Biochemist: How does a binder grip a site that mixes greasy and aromatic side chains with polar and acidic ones? It has to cover the first kind without burying the second unpartnered. Here the target is ferrous iron transport protein A from Clostridia, and the binder is a nanobody, numbered sequentially along its chain.

The target sequence: MTDTILPLSQLPNGAAGTIKYLTAQGQVRRHLLDLGLVAGSRIESIRRSPAGDPTAFNIRGAIIALRNEDADQIFITIDKTMEGKNECHR

The starting nanobody: QVQLVESGGGLVQAGGSLRLSCAASGSISGVYLWGWYRQAPGKQRELVAAISSRGGTHYADSVKGRFTLSRDNAKNTVYLQMNSLKPEDTAVYYCNVNRPESYWGQGTQVTVSS

Co-folded model of the target and the binder:
């Protein structure tokens, strides 16, 4: 089983992950941290807007919207306990 | 395919400096992160530093202020400048590219003697 790290902007709708770190700097970094986007926090992608950006996320029970430019600077791991390997999905 | 070649490791006295290089061959288009991990004997591999596609950086707390990661796009290379080295920095250092599949270099040994 392999942990995959990816930017939050690439978290599929309905999937969840755990924040590992931010590469954002300065005031952007401060703002994201104030929203609760801190290492160890669970975050869930709820829905991308019809225009494709921003995306709504659930963080600690709050719903926030982030554009790709900000979500690209937040790095997460997705739960990789998918076992079944076996396909049989649609 | 991406191949990563590290260089610059070696033996250095505590307080000294080293500069690691990692040259990528092949396309790095779409890469999310490029940086360095390290692994000491008997310990888990840990992130040291990474630079994102947006140019922002992240450093492990244990190296913050001592290590600097930089990227030279023209040479398709990242550098890790390691200053004020301590014995606990002794490890094999691995270059890593993530997109989201990880590509790893072979590793370069850094040994810091007291």
């Amino acid at each position: 089983m392999t942990d995959t790290i990816l930017p939050l902007s690439q978290l599929p709708n309905g999937a969840a992950g755990t924040i590992k770190y931010l590469t954002a700097q300065g005031q952007v970094r401060r703002h994201l941290l104030d929203l609760g986007l801190v290492a160890g926090s669970r975050i869930e992608s709820i829905r991308r807007s019809p225009a494709g950006d921003p995306t709504a996320f659930n963080i600690r029970g709050a719903i926030i919207a982030l554009r790709n430019e900000d979500a690209d600077q937040i790095f997460i791991t997705i739960d990789k306990t998918m076992e079944g390997k076996n396909e049989c999905h649609r | 395919q991406v191949q990563l070649v590290e260089s610059g490791g070696g033996l250095v006295q505590a307080g000294g400096s080293l500069r690691l290089s990692c040259a990528a061959s092949g396309s790095i288009s779409g890469v999310y992160l490029w940086g360095w991990y390290r692994q000491a004997p008997g310990k888990q591999r840990e992130l040291v530093a990474a630079i994102s596609s947006r140019g922002g950086t992240h450093y492990a707390d244990s190296v913050k202020g001592r290590f600097t990661l930089s990227r030279d796009n023209a040479k398709n290379t990242v550098y890790l400048q390691m200053n004020s080295l301590k014995p606990e920095d002794t490890a094999v250092y691995y270059c890593n590219v993530n997109r989201p599949e990880s590509y790893w270099g072979q590793g370069t040994q850094v040994t810091v003697s007291s």

Structural biologist: The target offers Y21 and F75 on strands, I5, L6, P7, Q10, T23 and Q25 in loops, and E69, D72 and Q73 in helical structure. The nanobody meets them mostly through CDR1 and CDR2. However plausible they sound, all the structures and binding effects here are computed, not measured.

Biochemist: The first round is L33→W, in the binder's CDR1. The leucine packs against target I5, Y21 and F75. What does tryptophan do?

Structural biologist: It is predicted to be damaging, so the starting design remains the running best. The variant has no reliable pose. The indole may be too large for the space among those side chains.

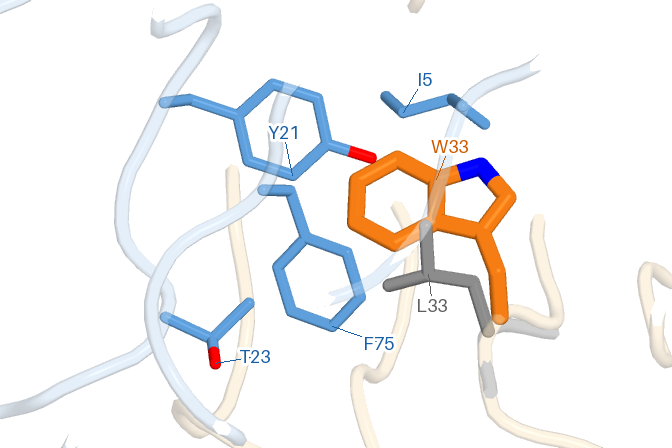
L33→W laid onto the earlier design's pose beside target I5, Y21, T23 and F75, with the old side chain gray, the new one orange and target residues blue. The close-ups each come from a single predicted structure, whose polar contacts are dashed; the text counts only contacts that most of the models share.

Biochemist: In CDR3, binder N98 hydrogen-bonds to the backbone of target I5. What about N98→W?

Structural biologist: That mutation is also predicted to be damaging, and no convincing complex emerges. A rigid, bulky ring system may fit poorly so close to the target's backbone.

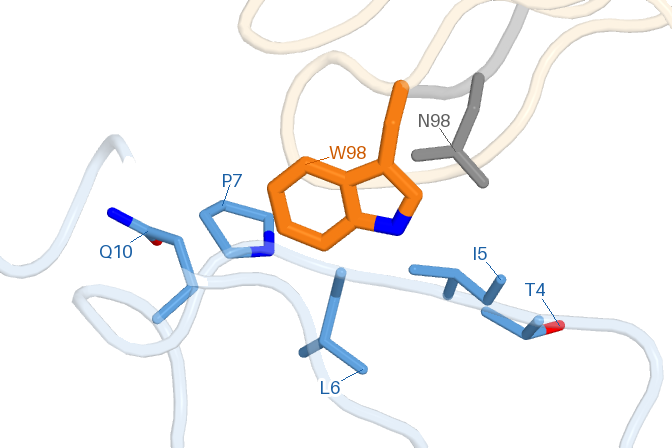
N98→W with target T4, I5, L6, P7 and Q10.

Biochemist: Binder H58, in CDR2, rests against target Y21. How does H58→M fare?

Structural biologist: The prediction is that it is severely damaging, with the binding mode left uncertain. Methionine is hydrophobic, but it lacks the flat, polar ring that may suit the tyrosine.

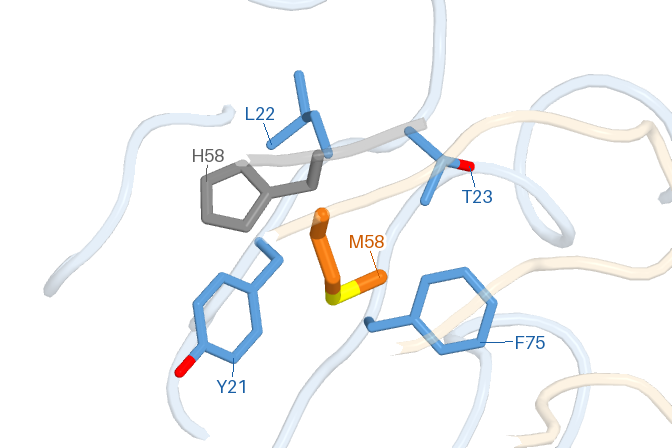
H58→M with target Y21, L22, T23 and F75.

Biochemist: Also in CDR2, S52 hydrogen-bonds to target T23 and packs against T23 and F75. And S52→L?

Structural biologist: Leucine is predicted to be very damaging, and the nanobody finds no dependable placement. It removes the hydroxyl and adds bulk, and either could upset a close approach to the threonine.

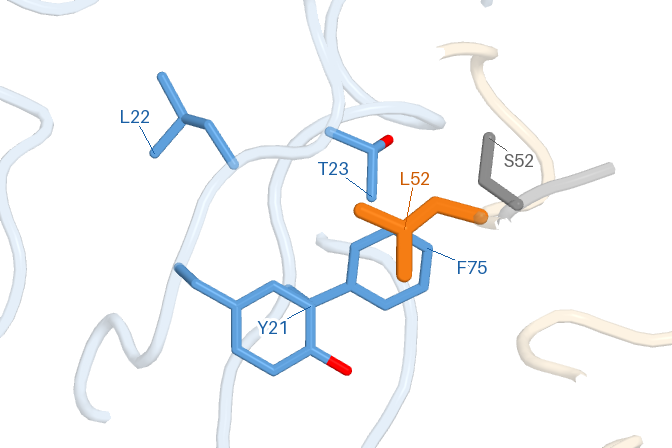
S52→L laid onto the earlier design's pose, with target Y21, L22, T23 and F75.

Biochemist: Binder P100, in CDR3, only grazes target T4 and I5. What comes of P100→I?

Structural biologist: It is predicted to be tolerated, with essentially no change, and is not carried forward. The isoleucine makes no consistent contact with the target, so this position probably contributes little here.

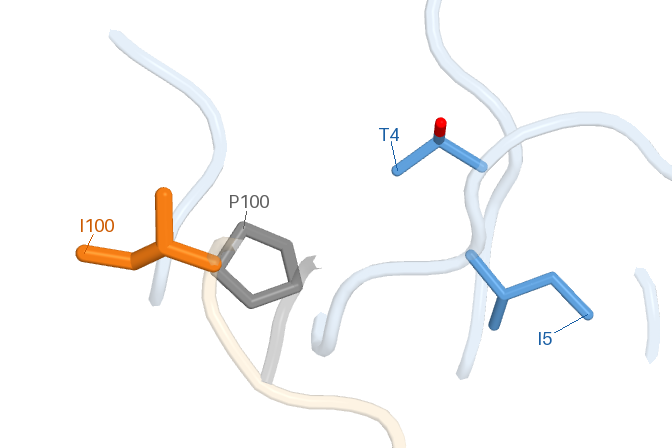
P100→I with target T4 and I5.

Biochemist: Back to the binder's leucine that lies against target I5, Y21 and F75. What does L33→V do?

Structural biologist: Valine is predicted to be damaging and yields no trustworthy pose. With both a larger and a smaller residue losing ground, I infer that this spot needs a fairly exact fit.

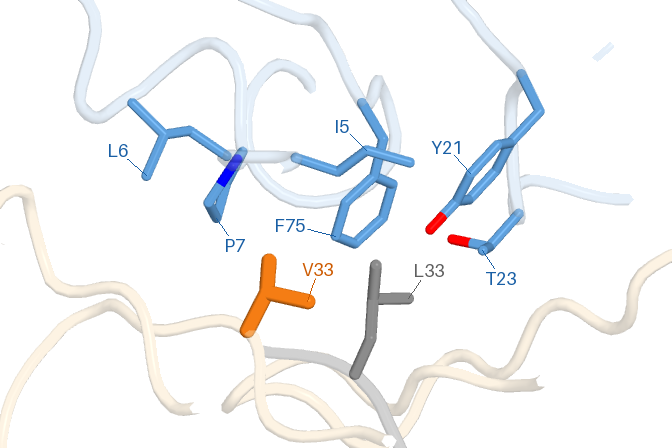
L33→V with target I5, L6, P7, Y21, T23 and F75.

Biochemist: Binder A50, in CDR2, makes only glancing contact with target Y21. What happens with A50→V?

Structural biologist: This mutation is predicted to be advantageous, and the variant becomes the running best. Valine packs against Y21, and binder T57 gains a backbone-to-backbone hydrogen bond with target T23. The added methyl groups probably fill a gap beside the aromatic ring.

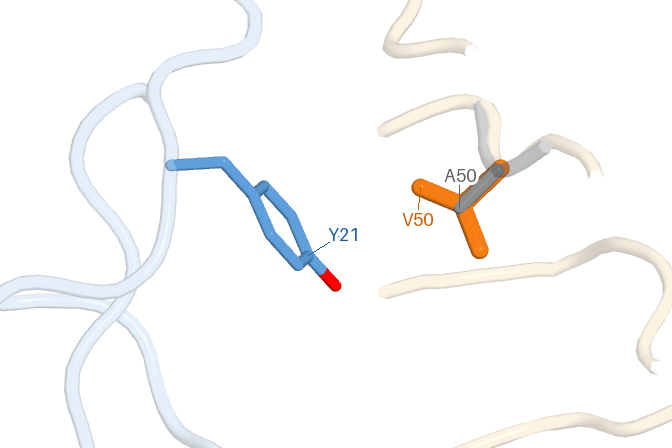
A50→V with target Y21.

Biochemist: So binder T57 now has that bond to target T23, plus a backbone hydrogen bond to Q25. What of T57→S?

Structural biologist: Serine is predicted to be tolerated, about level with the running best, which keeps threonine. The Q25 bond persists and the T23 bond drops out. That suggests neither the threonine's methyl nor the T23 bond is decisive.

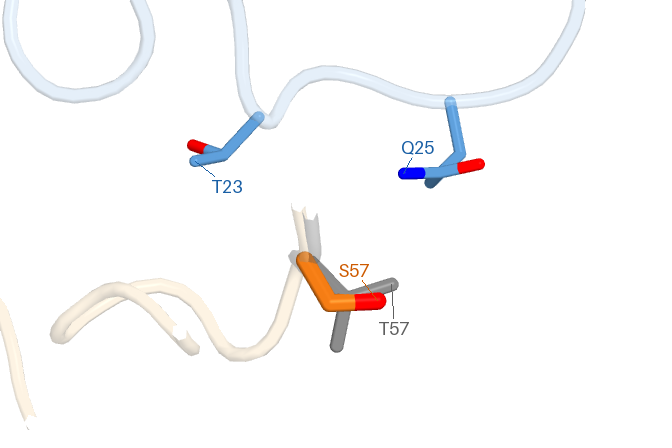
T57→S with target T23 and Q25.

Biochemist: Its CDR2 neighbour G56 brushes target T23, Q25 and Q73. How does G56→T come out?

Structural biologist: Strongly damaging, by prediction, and without a well-defined complex. There may be no room for a side chain, or the loop may need backbone angles that glycine adopts most easily.

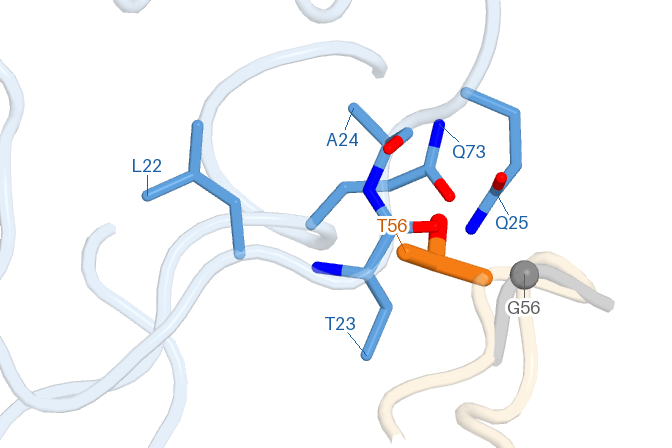
G56→T laid onto the earlier design's pose, with target L22, T23, A24, Q25 and Q73.

Biochemist: With V50 in place, binder L33 packs against target Y21 and F75. What does L33→V do in this background?

Structural biologist: It is again predicted to be damaging. This time there is a pose to inspect, in which valine keeps F75 but loses Y21. It seems too short to span both rings.

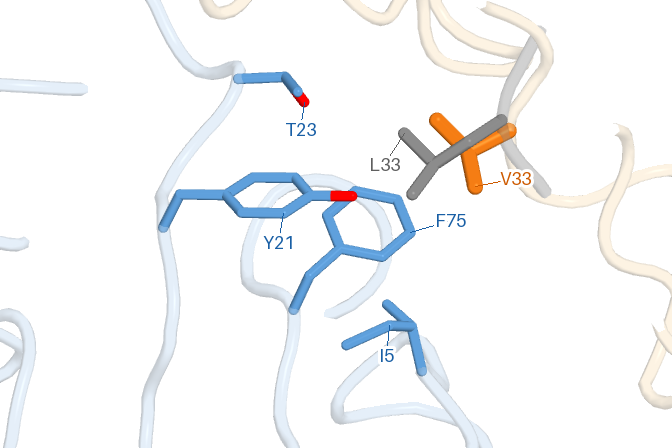
L33→V with target I5, Y21, T23 and F75.

Biochemist: Returning to the binder's histidine against target Y21, what about H58→A?

Structural biologist: Alanine is predicted to be highly damaging, and the docking becomes unreliable. Together with the methionine result, this suggests that the ring supplies something that neither a methyl nor a flexible chain replaces.

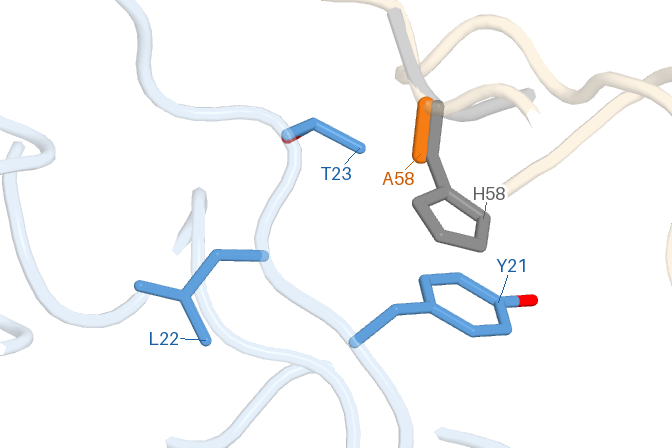
H58→A with target Y21, L22 and T23.

Biochemist: And G56→S, at the binder's glycine that skims target T23, Q25 and Q73?

Structural biologist: Serine too is predicted to be severely damaging, with no settled pose. Threonine's branching therefore seems not to be the whole problem, since even a small side chain is unwelcome. A residue with slight contacts can still matter greatly.

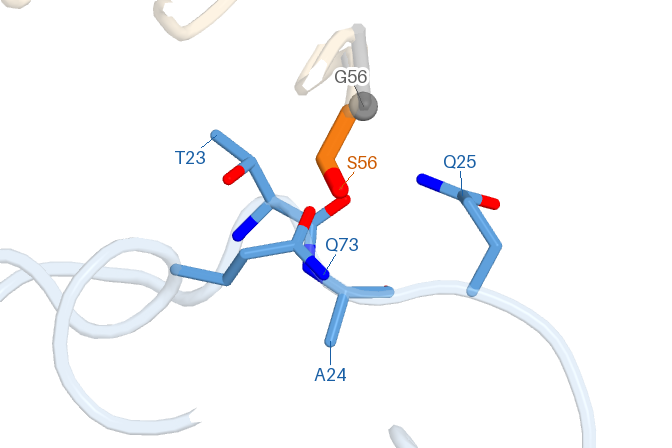
G56→S laid onto the earlier design's pose, with target T23, A24, Q25 and Q73.

Biochemist: The next round is L33→I, an isomer swap at the binder residue touching target Y21 and F75. What is the outcome?

Structural biologist: The prediction is very damaging. Isoleucine still touches both rings, but the rest of CDR1 engages differently. Binder Y32 loses target L6, P7 and Q10, while binder V31 picks up target P7 and D72. Branching nearer the backbone may shift the loop, and the new contacts apparently do not compensate.

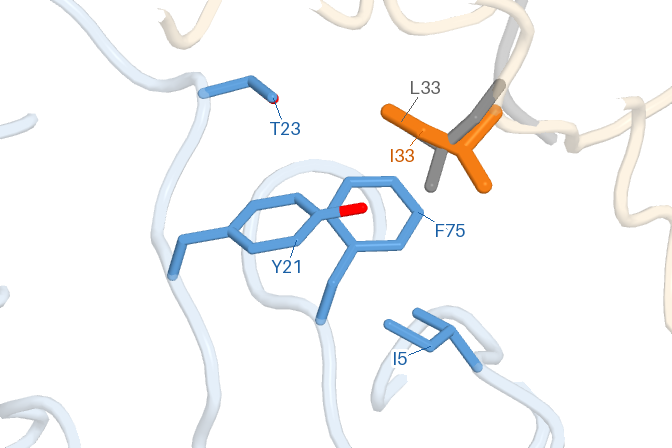
L33→I with target I5, Y21, T23 and F75.

Biochemist: What if the binder's histidine beside target Y21 becomes an acid, H58→D?

Structural biologist: Aspartate is predicted to be heavily damaging, and no credible binding mode remains. Like methionine and alanine it lacks the ring, and a carboxylate is probably costly to strip of water against a tyrosine.

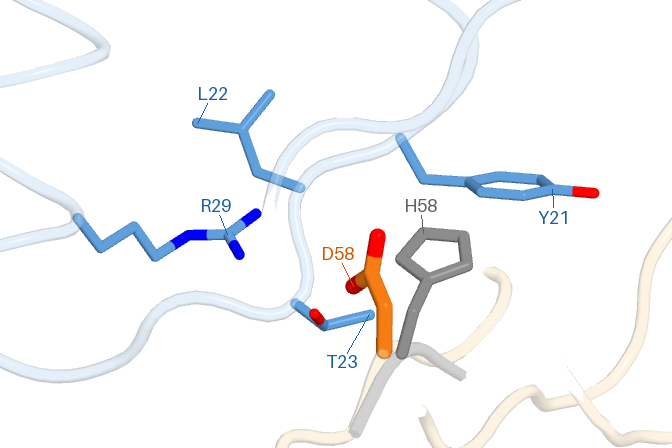
H58→D with target Y21, L22, T23 and R29.

Biochemist: Binder N98 still has its hydrogen bond to the backbone of target I5. How does N98→E fare?

Structural biologist: Glutamate is predicted to be advantageous, so the running best now carries A50→V/N98→E. E98 packs against I5, and binder Y32 takes over hydrogen bonding to that backbone. Binder Y32 and L33 also gain packing with I5. No salt bridge appears for the glutamate, so the benefit may come from a slim, flexible chain letting CDR1 settle around I5, as tryptophan presumably could not.

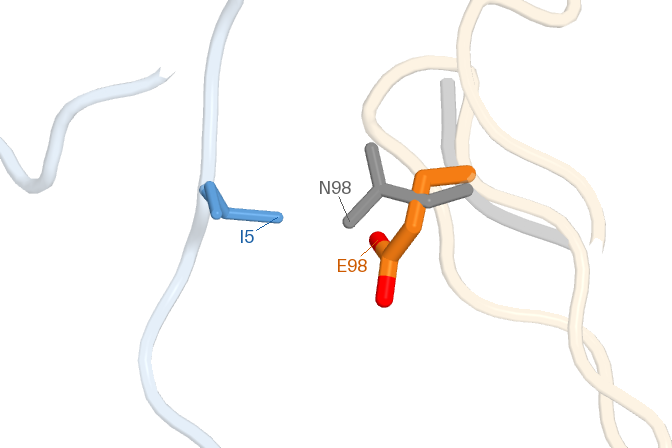
N98→E with target I5.

Biochemist: Binder V50 sits against target Y21. What does V50→F do?

Structural biologist: It is predicted to be strongly damaging. Phenylalanine reaches target Y21, T23 and F75, and binder Y32 gains a hydrogen bond to target Q10. But Y32 loses both its packing and its hydrogen bond with target I5, and binder L33 loses Y21. The ring seems to win its contacts by displacing its neighbours.

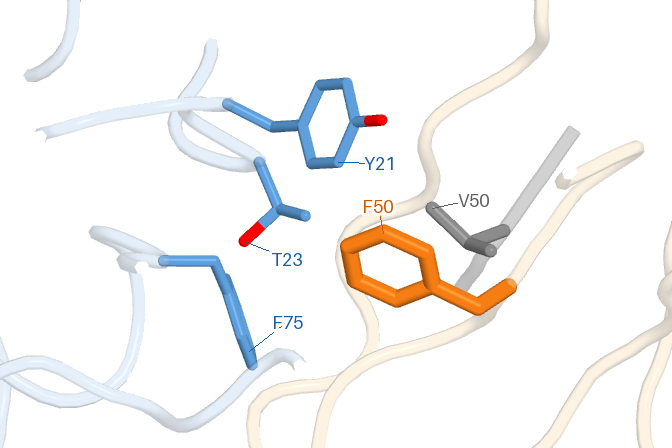
V50→F with target Y21, T23 and F75.

Biochemist: In the running best, binder L33 touches target I5, Y21 and F75. What about L33→F?

Structural biologist: A very damaging effect is predicted, and the nanobody cannot be placed with confidence. Aromatic partners do not necessarily call for another aromatic. Given tryptophan, valine and isoleucine as well, leucine's particular length and branching appear to be what fits.

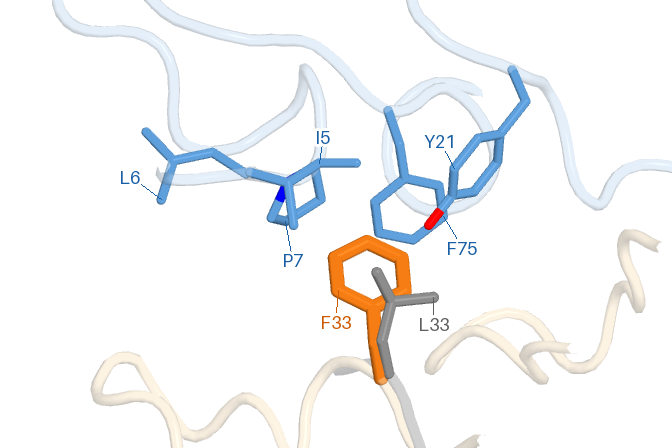
L33→F laid onto the earlier design's pose, with target I5, L6, P7, Y21 and F75.

Biochemist: Binder S52 still hydrogen-bonds to target T23 and packs against T23 and F75. What follows from S52→G?

Structural biologist: Glycine is predicted to be damaging. It keeps only a faint touch on T23, losing the hydrogen bond and the F75 contact. Since leucine fares badly too, the position probably wants both small size and a hydroxyl.

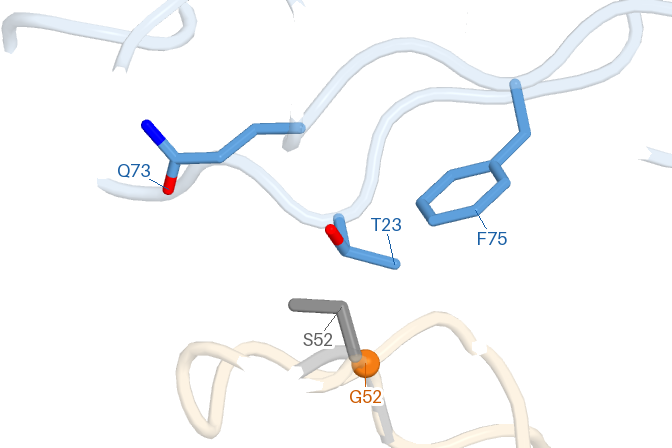
S52→G with target T23, Q73 and F75.

Biochemist: And V50→T, at the binder's valine against target Y21?

Structural biologist: That mutation is predicted to be severely damaging and leaves the pose unresolved. Threonine has nearly valine's shape but swaps a methyl for a hydroxyl, so the likely cost is burying a polar group where nonpolar packing is needed.

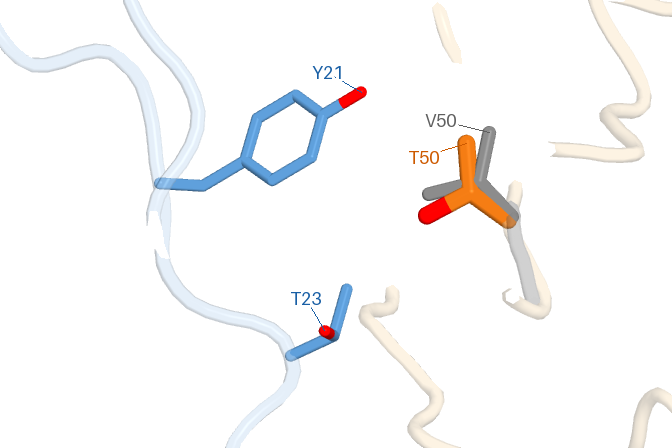
V50→T laid onto the earlier design's pose, with target Y21 and T23.

Biochemist: Which design comes out best overall?

Structural biologist: The one with A50→V/N98→E. It is predicted to bind far better than the starting nanobody, although its modelled interface is only moderately certain.

Its sequence: QVQLVESGGGLVQAGGSLRLSCAASGSISGVYLWGWYRQAPGKQRELVAVISSRGGTHYADSVKGRFTLSRDNAKNTVYLQMNSLKPEDTAVYYCNVERPESYWGQGTQVTVSS

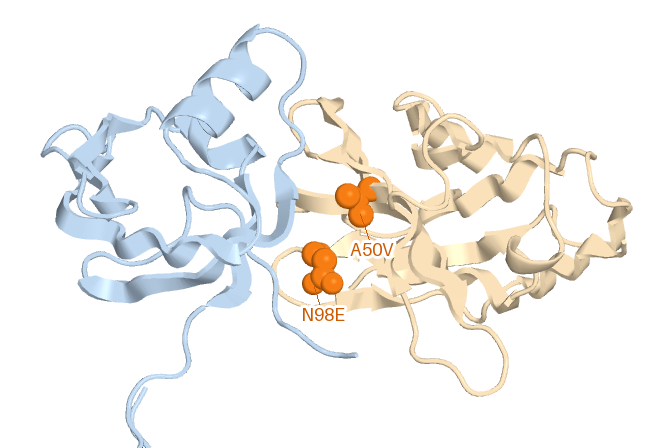
The whole final complex, with the target pale blue, the binder pale orange and the side chains that differ from the start as orange spheres.

Biochemist: What does this target want from a binder, then?

Structural biologist: The predictions favor closely fitted packing around target I5, Y21 and F75. On the binder, that means leucine at 33, a compact nonpolar valine at 50 and the histidine ring at 58, with framework L47 also against Y21. At 98 they favor glutamate, which packs against target I5 while binder Y32 bonds to that residue's backbone and covers target I5, L6, P7, Q10 and F75.

Along CDR2, they favor glycine at 56 and a small hydroxyl-bearing serine at 52 to meet target T23. Binder R54 forms a salt bridge with target D72 and packs against E69 and Q73, but like Y32 and L47 it is never mutated, so its importance is untested. Positions 57 and 100 look more forgiving, on the evidence of one substitution each.

The predictions argue against large aromatics at binder positions 33, 50 and 98, beta-branching at 33, a polar group at 50, bulk at 52, a side chain at 56 and loss of the ring at 58. They favor filling a small gap only as far as the neighbouring residues can keep their own hold on the target.